# A nanobody against a Streptomyces arylamine N-acetyltransferase family protein

The surface this nanobody covers includes a strand near the target's N-terminus, along with neighbouring loops, strands and helices. The target is an arylamine N-acetyltransferase family protein from Streptomyces, or possibly one domain of it. All structures and binding outcomes here are computed predictions, not measurements.

Target sequence: MTGEFVWGGGDLDFDAYLARIGVGGTVRPDLATLRAVHRGHVAAFPFENLEILLGRPVLLDVKALQDKMVAQRRGGYCYEQNLLFAAVLERIGFSFTGIGARIRMGSDKLRPVTHMALKVEADGEQWLCDVGFGGEGLLEPLPFRDGIQAGQGGWTFGIERESQDVRVLRSLHPEGWFDLYAFGPAPTGCCPPSP

Starting nanobody: QVQLVESGGGSVQAGGSLRLSCAASGTISSIEDMGWFRQAPGKEREGVAALLTRGTAKYYADSVKGRFTVSLDNAKNTVYLQMNSLKPEDTALYYCAASIELLFGVVDEEDYDYWGQGTQVTVSA

Computed backbone of the complex, before any changes:
Amino acid sequence: MTGEFVWGGGDLDFDAYLARIGVGGTVRPDLATLRAVHRGHVAAFPFENLEILLGRPVLLDVKALQDKMVAQRRGGYCYEQNLLFAAVLERIGFSFTGIGARIRMGSDKLRPVTHMALKVEADGEQWLCDVGFGGEGLLEPLPFRDGIQAGQGGWTFGIERESQDVRVLRSLHPEGWFDLYAFGPAPTGCCPPSP
Amino acid sequence: QVQLVESGGGSVQAGGSLRLSCAASGTISSIEDMGWFRQAPGKEREGVAALLTRGTAKYYADSVKGRFTVSLDNAKNTVYLQMNSLKPEDTALYYCAASIELLFGVVDEEDYDYWGQGTQVTVSA
Repeated sequence: MTGEFVWGGGDLDFDAYLARIGVGGTVRPDLATLRAVHRGHVAAFPFENLEILLGRPVLLDVKALQDKMVAQRRGGYCYEQNLLFAAVLERIGFSFTGIGARIRMGSDKLRPVTHMALKVEADGEQWLCDVGFGGEGLLEPLPFRDGIQAGQGGWTFGIERESQDVRVLRSLHPEGWFDLYAFGPAPTGCCPPSP
Repeated sequence: QVQLVESGGGSVQAGGSLRLSCAASGTISSIEDMGWFRQAPGKEREGVAALLTRGTAKYYADSVKGRFTVSLDNAKNTVYLQMNSLKPEDTALYYCAASIELLFGVVDEEDYDYWGQGTQVTVSA
């Protein structure tokens, strides 16, 4: 059985979002639009985790995200950014799936899923999109291909396959490749939470 | 520890409607996703619909999209499944489930941590 997510694109004030990120003209579910919206989003909305640091609840519904980020002109952390972006992509008409990700930042320690990205279809190819990674994150879509290397904003990014189902986004530093986050299933044998 | 209690199952004729309820209790502050699964006789249990408890995103299986609606009442900690335009193929034992993780892919029973006992839905021709 298959199914799909509904991301809440109908809850957007879409024109206000496009104005906020400086994207005009006709939008279509094509690569040129995807690049423009990805770059515009990253430029408009800084990484911000103040609610988390203050121990406040973080609302993730599209109306709350739009109010905070678009109307009040604040930033957001990884889920806020990528869930707002997902609603926008749905509204434009892109086909995509969500990806849960485990942060690495140079460590191979297995960590819980605390980050997300999107795998977006455009122009007959698949693209990794992530507008919510603090620090050295993607400015624009990256081709979702094993072994890809591409420059963006002074960084070189790549995707490496570590196993049949696990991939890692990494950036090239003078010392070599630096793992940012991994995506794919956790290793077999994880225990359920205790009662 | 989380307890999930389903209600609202029963028998209806094809084309009819039912609303299932799932009341959550216990340590529910950690729950990020709630949803519904079903198991028809002789078949594997399958995901039907789910939602993020803190967000807008919802999941629907292709077989129920447009006919079923999942929703949450945060004040009552209760998730609902409104089932319209029911078909004999919808006959199944329906389970409520909850996860401590945000889920973005196809709904898989292995991702869910807590389960209810199930409520029977029977749709006659």

Numbering is sequential along each chain, not by an antibody scheme. Mutations are always in the binder, and each trial is made from, and compared with, the best design so far.

At the start, the binder's CDR2 and adjoining framework run alongside target T2 to V6, making backbone hydrogen bonds. CDR2 also reaches the target's V58 to V62 stretch, while CDR3 meets a largely hydrophobic patch around target W7, Y79 and M116.

## Trial 1

Q: Is the binder predicted to bind better or worse after E101R in CDR3?

A: Neither, it should be similar. Neither side chain makes steady contact with the target, which may be why the charge reversal matters little. Binder F104 gains packing on target G100, but the starting design stays.

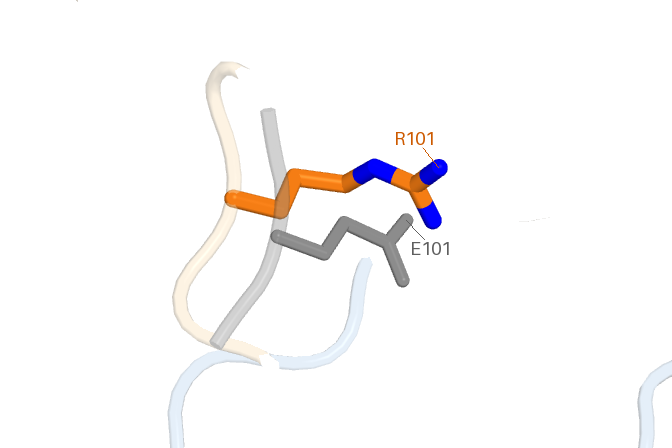
E101R, with no target residue close enough to draw; in close-ups the old side chain is gray, the new one orange and target residues blue. Dashes in these pictures mark polar contacts in a single prediction; the text counts only contacts that most of the models share.

## Trial 2

Q: Does F104Y+G105P in CDR3 raise, lower or preserve predicted binding?

A: It roughly preserves it. Binder F104 lies against target W7, Y79, G98 and M116, whereas tyrosine lies against F5 and W7. Proline turns the glycine's faint touch on target F5 into packing, and binder D62 adds contact with target G3. Gains and losses may cancel, and the pair is not kept.

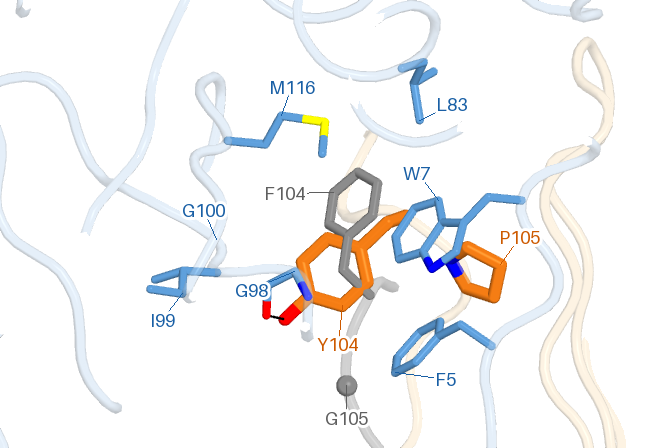
F104Y+G105P with target F5, W7, G98 and M116.

## Trial 3

Q: Does Y59D+L102W, in CDR2 and CDR3, make the binder less effective in the prediction?

A: Yes, far less effective. The original Y59 covers target G3, E4 and F5, and L102 rests on target Y79; the variant has no reliable placement. Aspartate puts a negative charge near target E4, and tryptophan may be too bulky, but their effects cannot be separated.

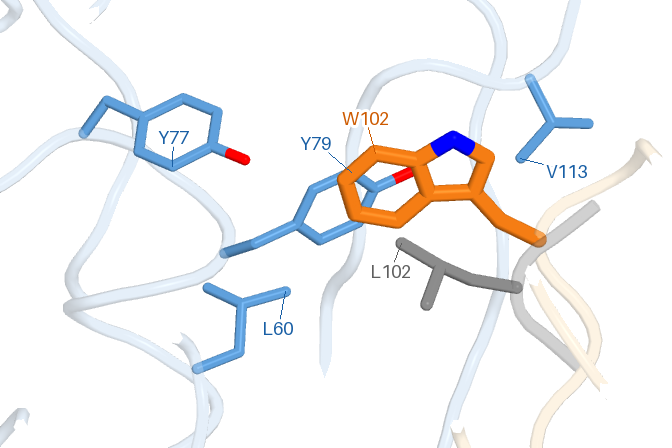
L102W, laid onto the earlier design's pose, with target L60, Y77, Y79 and V113.

## Trial 4

Q: Would you expect Y59L in CDR2, combined with L102Y+L103R+F104G in CDR3, to help the binder engage the target?

A: No, it should hinder engagement greatly. No trustworthy complex emerges. Glycine removes the ring that fills the patch at target W7, Y79 and M116, and arginine adds charge where leucine only brushes target F5. The side chains over target G3 to F5 and Y79 change too, so no single cause stands out.

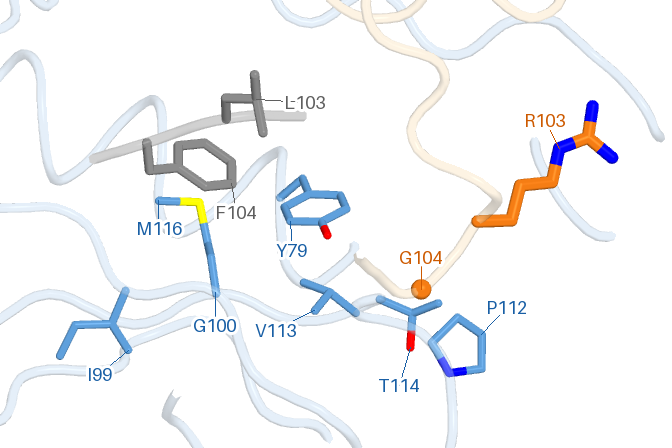
F104G and L103R, laid onto the earlier design's pose, with target Y79, V113 and M116.

## Trial 5

Q: Where does Y59L alone stand in predicted binding, relative to the best design so far?

A: Behind it. This CDR2 mutation is enough to make the pose uncertain. Leucine is hydrophobic, but probably cannot match tyrosine's broad, flat cover over target G3, E4 and F5. The setback is smaller than in trial 4, suggesting that the CDR3 mutations add harm there.

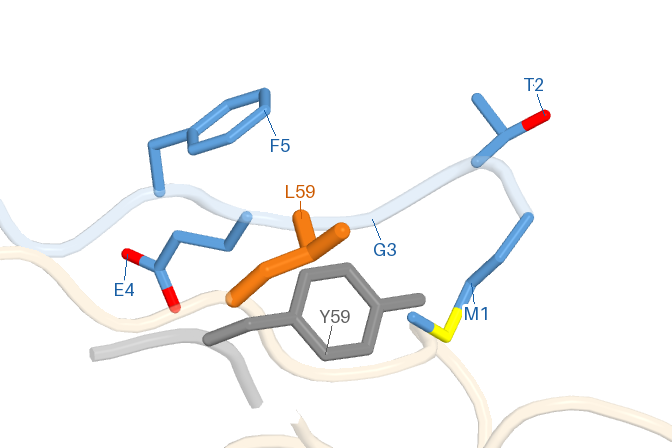
Y59L with target G3, E4 and F5.

## Trial 6

Q: What's the predicted binding verdict on K58F in CDR2?

A: Unfavorable: much weaker binding. The model cannot place the variant with confidence. Binder K58 meets target V6 through a backbone hydrogen bond, which phenylalanine could also make, so the contacts do not explain the loss. A flexible, charged side chain may simply suit this position better than a ring.

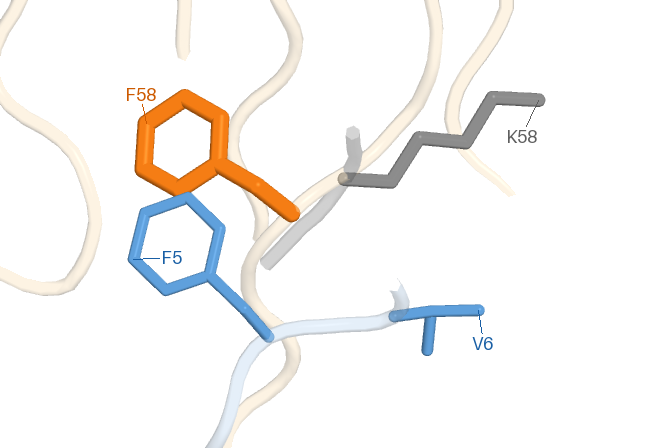
K58F, laid onto the earlier design's pose, with target F5 and V6.

## Trial 7

Q: Should the binder bind better or worse after Y59M in CDR2, combined with I100V+L102G+F104Y in CDR3?

A: Far worse, by prediction. No dependable pose remains. Methionine removes the ring over target G3 to F5, and glycine removes the side chain on target Y79. Binder I100 has no steady contact to lose, and F104Y is tolerated in trial 2, so positions 59 and 102 are the likelier suspects.

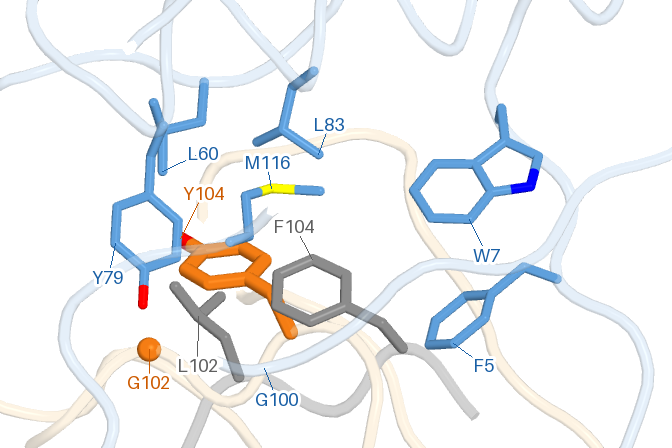
F104Y and L102G with target W7, L60, Y79 and M116.

## Trial 8

Q: Is R54M+T56K in CDR2 expected to raise, lower or preserve binding?

A: To lower it sharply. Binder R54 hydrogen-bonds to the backbone of target V58 and L60 and leans on L60, while T56 both bonds to and packs against target V62. The variant's position is unresolved. Methionine lacks arginine's side-chain donors, and lysine may be too long for threonine's close fit; either could be responsible.

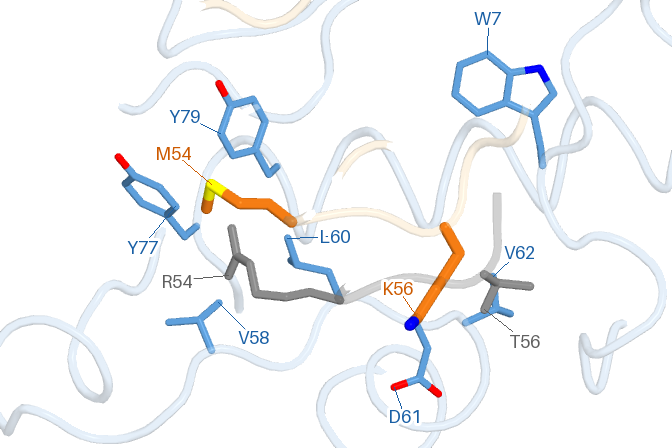
R54M+T56K with target V58, L60, D61 and V62.

## Trial 9

Q: Is T56D+A57Q in CDR2, combined with L102F+F104H in CDR3, predicted to make the binder less effective?

A: Yes, much less effective. No convincing arrangement is found. More polar side chains replace those on target V62, W7 and the patch around M116, while a larger one replaces the leucine on target Y79. Burying polar groups on these nonpolar surfaces is plausibly costly, though no mutation is isolated.

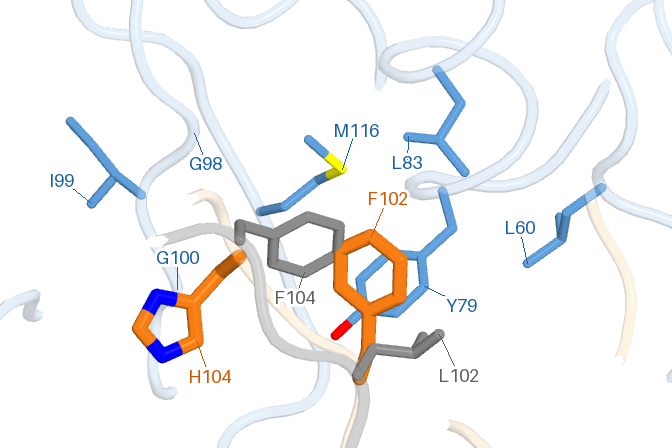
F104H and L102F with target L60, Y79, L83 and M116.

## Trial 10

Q: Would you expect R54V+Y59I in CDR2, combined with L102I+L103Q in CDR3, to help engagement?

A: No, it should hinder it severely. The modelled pose becomes unreliable. Valine cannot reproduce arginine's hydrogen bond to target V58, and isoleucine offers no ring to target G3 to F5. The leucines on target Y79 and near F5 change as well, so the blame cannot be assigned.

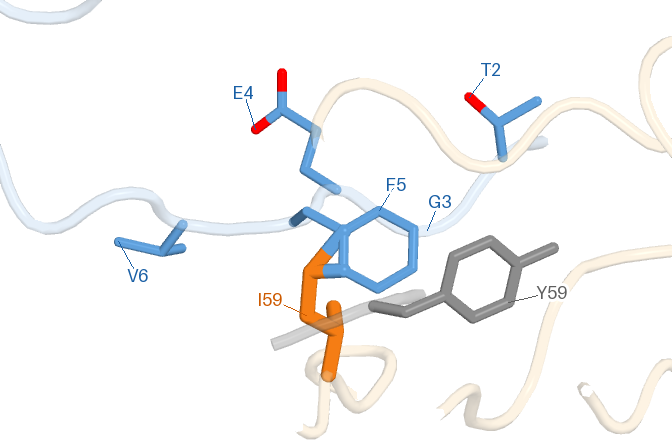
Y59I with target G3, E4, F5 and V6.

## Trial 11

Q: Where does the CDR3 variant L102P stand in predicted binding?

A: Ahead of the best design so far. Leucine packs on target Y79, whereas proline packs on V113, and binder V107 now reaches target F5. Proline restricts the backbone and may hold CDR3 in a useful shape. L102P is carried forward.

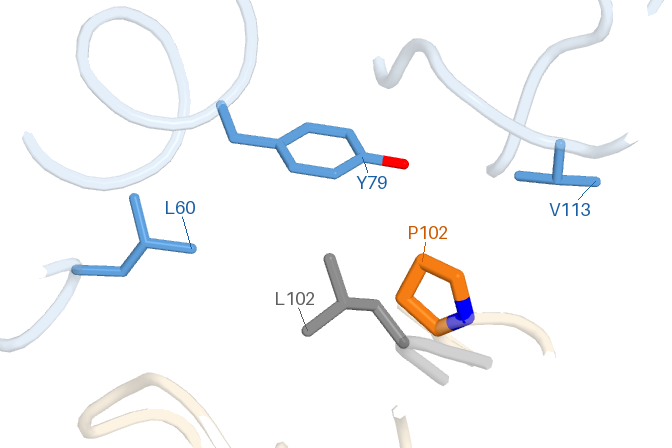
L102P with target L60, Y79 and V113.

## Trial 12

Q: What's the computed binding verdict on A57L+K58R in CDR2?

A: Favorable: stronger predicted binding. Alanine touches only target W7, but leucine spans F5 and W7, a sensible match for two aromatic rings. Arginine retains the positive charge and the backbone bond to target V6. Binder L52 gains target L60, while P102 loses V113 and V107 loses F5. The credit belongs to the pair, and both join L102P.

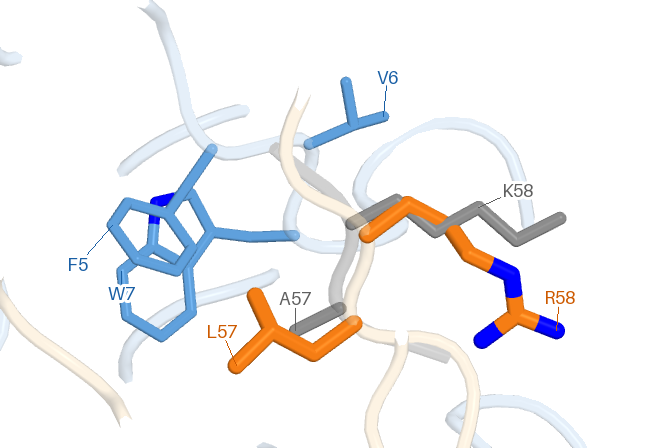
A57L+K58R with target F5, V6 and W7.

## Trial 13

Q: Is predicted binding better or worse after Y59H in CDR2?

A: Far worse. The pose shifts, and histidine sits on target W7 instead of G3 to F5. Binder Y60 loses its backbone bond to target E4, L57 leaves F5 and L52 leaves L60, although F104 gains G100. A smaller, more polar ring seems unable to keep the binder aligned with the target strand.

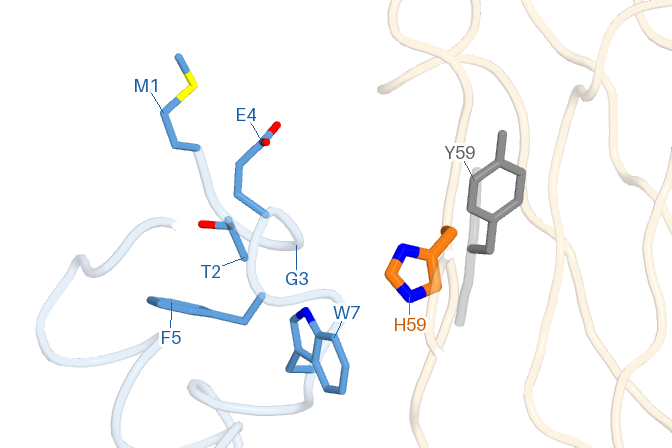
Y59H with target G3, E4, F5 and W7.

## Trial 14

Q: Does L52Y in CDR2 raise, lower or preserve computed binding?

A: It leaves it about the same. Both side chains rest on target L60, suggesting room for either. Binder Y59 loses packing on target E4 and F104 loses L83, but D62 no longer sits close to the like charge of E4, which may compensate. Leucine stays.

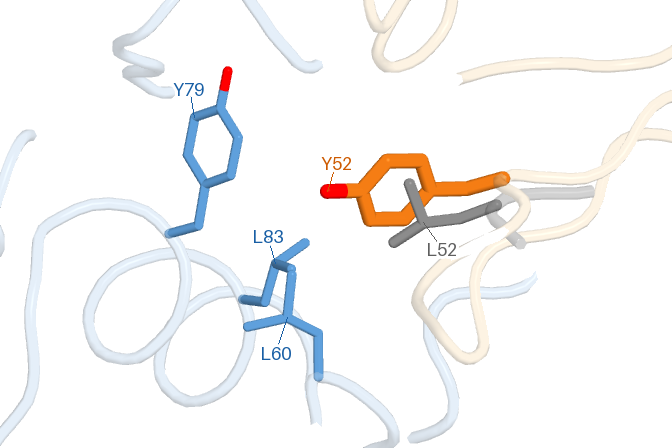
L52Y with target L60, Y79 and L83.

## Trial 15

Q: Does R54V in CDR2 make the binder less effective in the model?

A: Yes, less effective. In the best design so far, arginine packs on target L60, shares a backbone bond with it and hydrogen-bonds to target Y77. Valine keeps only the packing, and binder L52 also loses L60. This target loop appears to need polar contacts as well as hydrophobic cover.

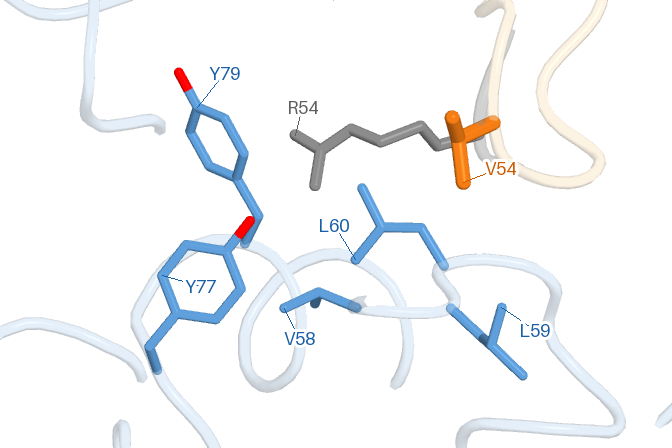
R54V with target V58, L60 and Y77.

## Trial 16

Q: Would you expect L57R+Y59G in CDR2, combined with L103M+F104Y in CDR3, to help engagement?

A: No, it should be much poorer. The variant has no well-defined placement. Arginine brings charge to target F5 and W7, and glycine strips the cover from G3 to F5. These look more damaging than methionine at a position that only grazes F5, or a hydroxyl on the ring by target Y79 and M116, but the trial cannot separate them.

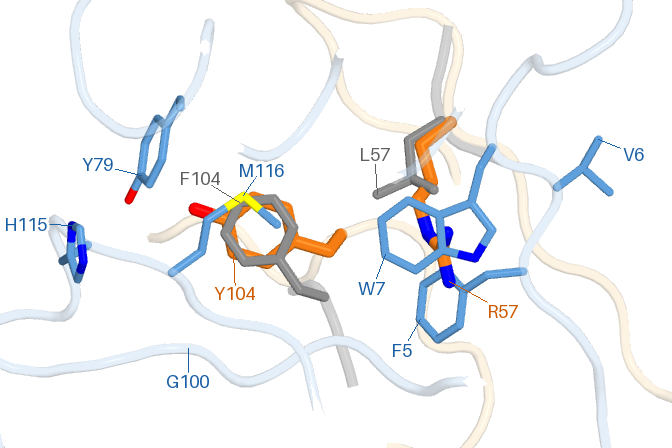
F104Y and L57R, laid onto the earlier design's pose, with target F5, W7, Y79 and M116.

## Trial 17

Q: Where does the CDR3 variant I100L+E101R+G105T+V106S stand in predicted binding?

A: Ahead of the best design so far. Where glycine only skims target F5 and G98, threonine hydrogen-bonds to the backbone of target G98 and G100. Binder Y59 gains a bond to the backbone of target G3, and V107 regains F5. Position 100 still has no steady contact, and 106 still just brushes F5.

There are losses too. By this stage binder E101 has a salt bridge to target R102 and both bonds to and packs on V113, whereas arginine only grazes V113. Binder R54 also loses its bond to target Y77. The threonine is a plausible source of the gain but is not tested alone, and all four mutations are carried forward.

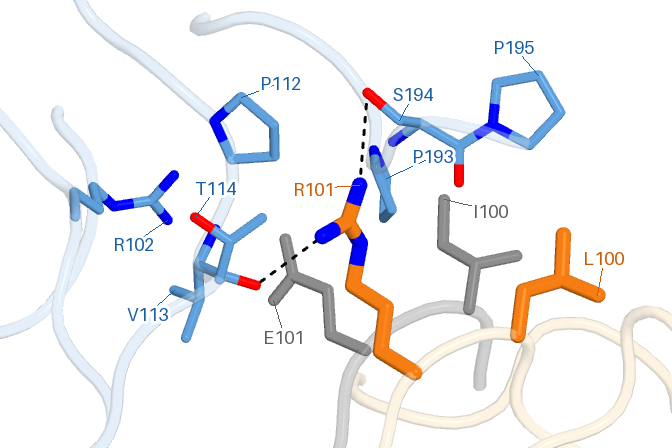
E101R and I100L with target R102, P112, V113 and T114.

## Trial 18

Q: What's the predicted binding verdict on T53V in CDR2?

A: Unfavorable: weaker binding. Neither residue steadily touches the target, yet binder Y59 loses its bond to target G3 and V107 loses F5. The effect seems indirect: threonine's hydroxyl may help shape CDR2. Threonine stays.

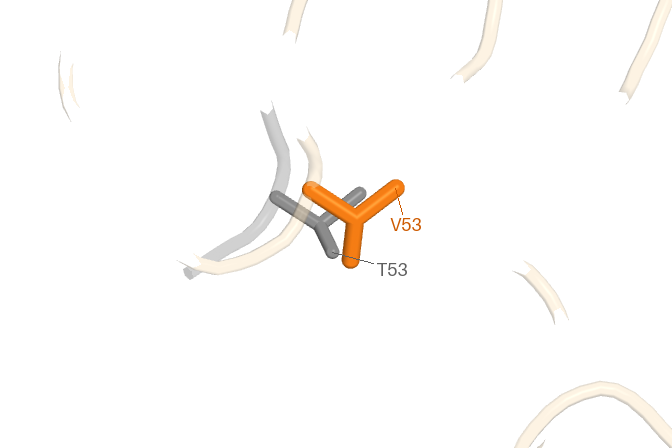
T53V, with no target residue close enough to draw.

## The best design and what the target wants

The best design comes from trial 17 and carries A57L+K58R+I100L+E101R+L102P+G105T+V106S. It is predicted to bind far better than the start, with a confidently modelled interface.

Final nanobody: QVQLVESGGGSVQAGGSLRLSCAASGTISSIEDMGWFRQAPGKEREGVAALLTRGTLRYYADSVKGRFTVSLDNAKNTVYLQMNSLKPEDTALYYCAASLRPLFTSVDEEDYDYWGQGTQVTVSA

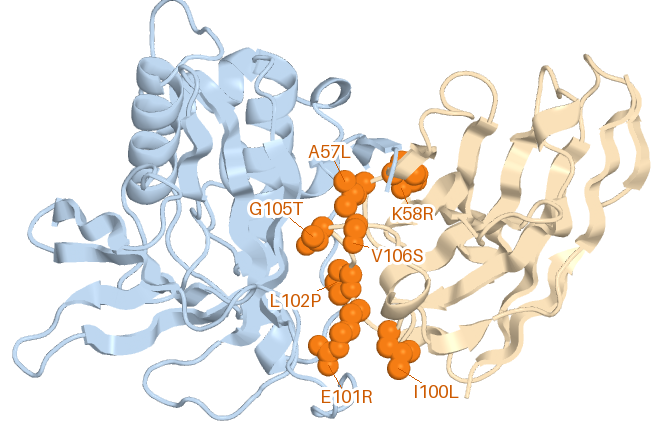
The final complex, with the target pale blue, the binder pale orange and side chains that differ from the start as orange spheres.

Along the target's N-terminal strand, the predictions favor backbone pairing through binder R58, Y60 and D62, with tyrosine at 59 covering target G3 to F5. They favor leucine at 57 against target F5 and W7, together with a long, positive side chain at 58. At the target's V58 to V62 stretch, they favor arginine at 54 and threonine at 56 for backbone hydrogen bonds, with leucine or tyrosine at 52 on target L60.

In CDR3, they favor proline at 102, which rests on target Y79 in the final model, and an aromatic ring at 104 against target W7, Y79, L83 and M116. Threonine at 105, introduced with other mutations, supplies a small polar group for the backbone of target G98 and G100, while V107 covers F5.

The predictions argue against replacing binder Y59, since every variant that does so falls behind, and against phenylalanine at 58 or valine at 53 or 54. Less certainly, because the evidence comes from combined mutations, they discourage polar or charged side chains at 57 and the loss of the ring at 104.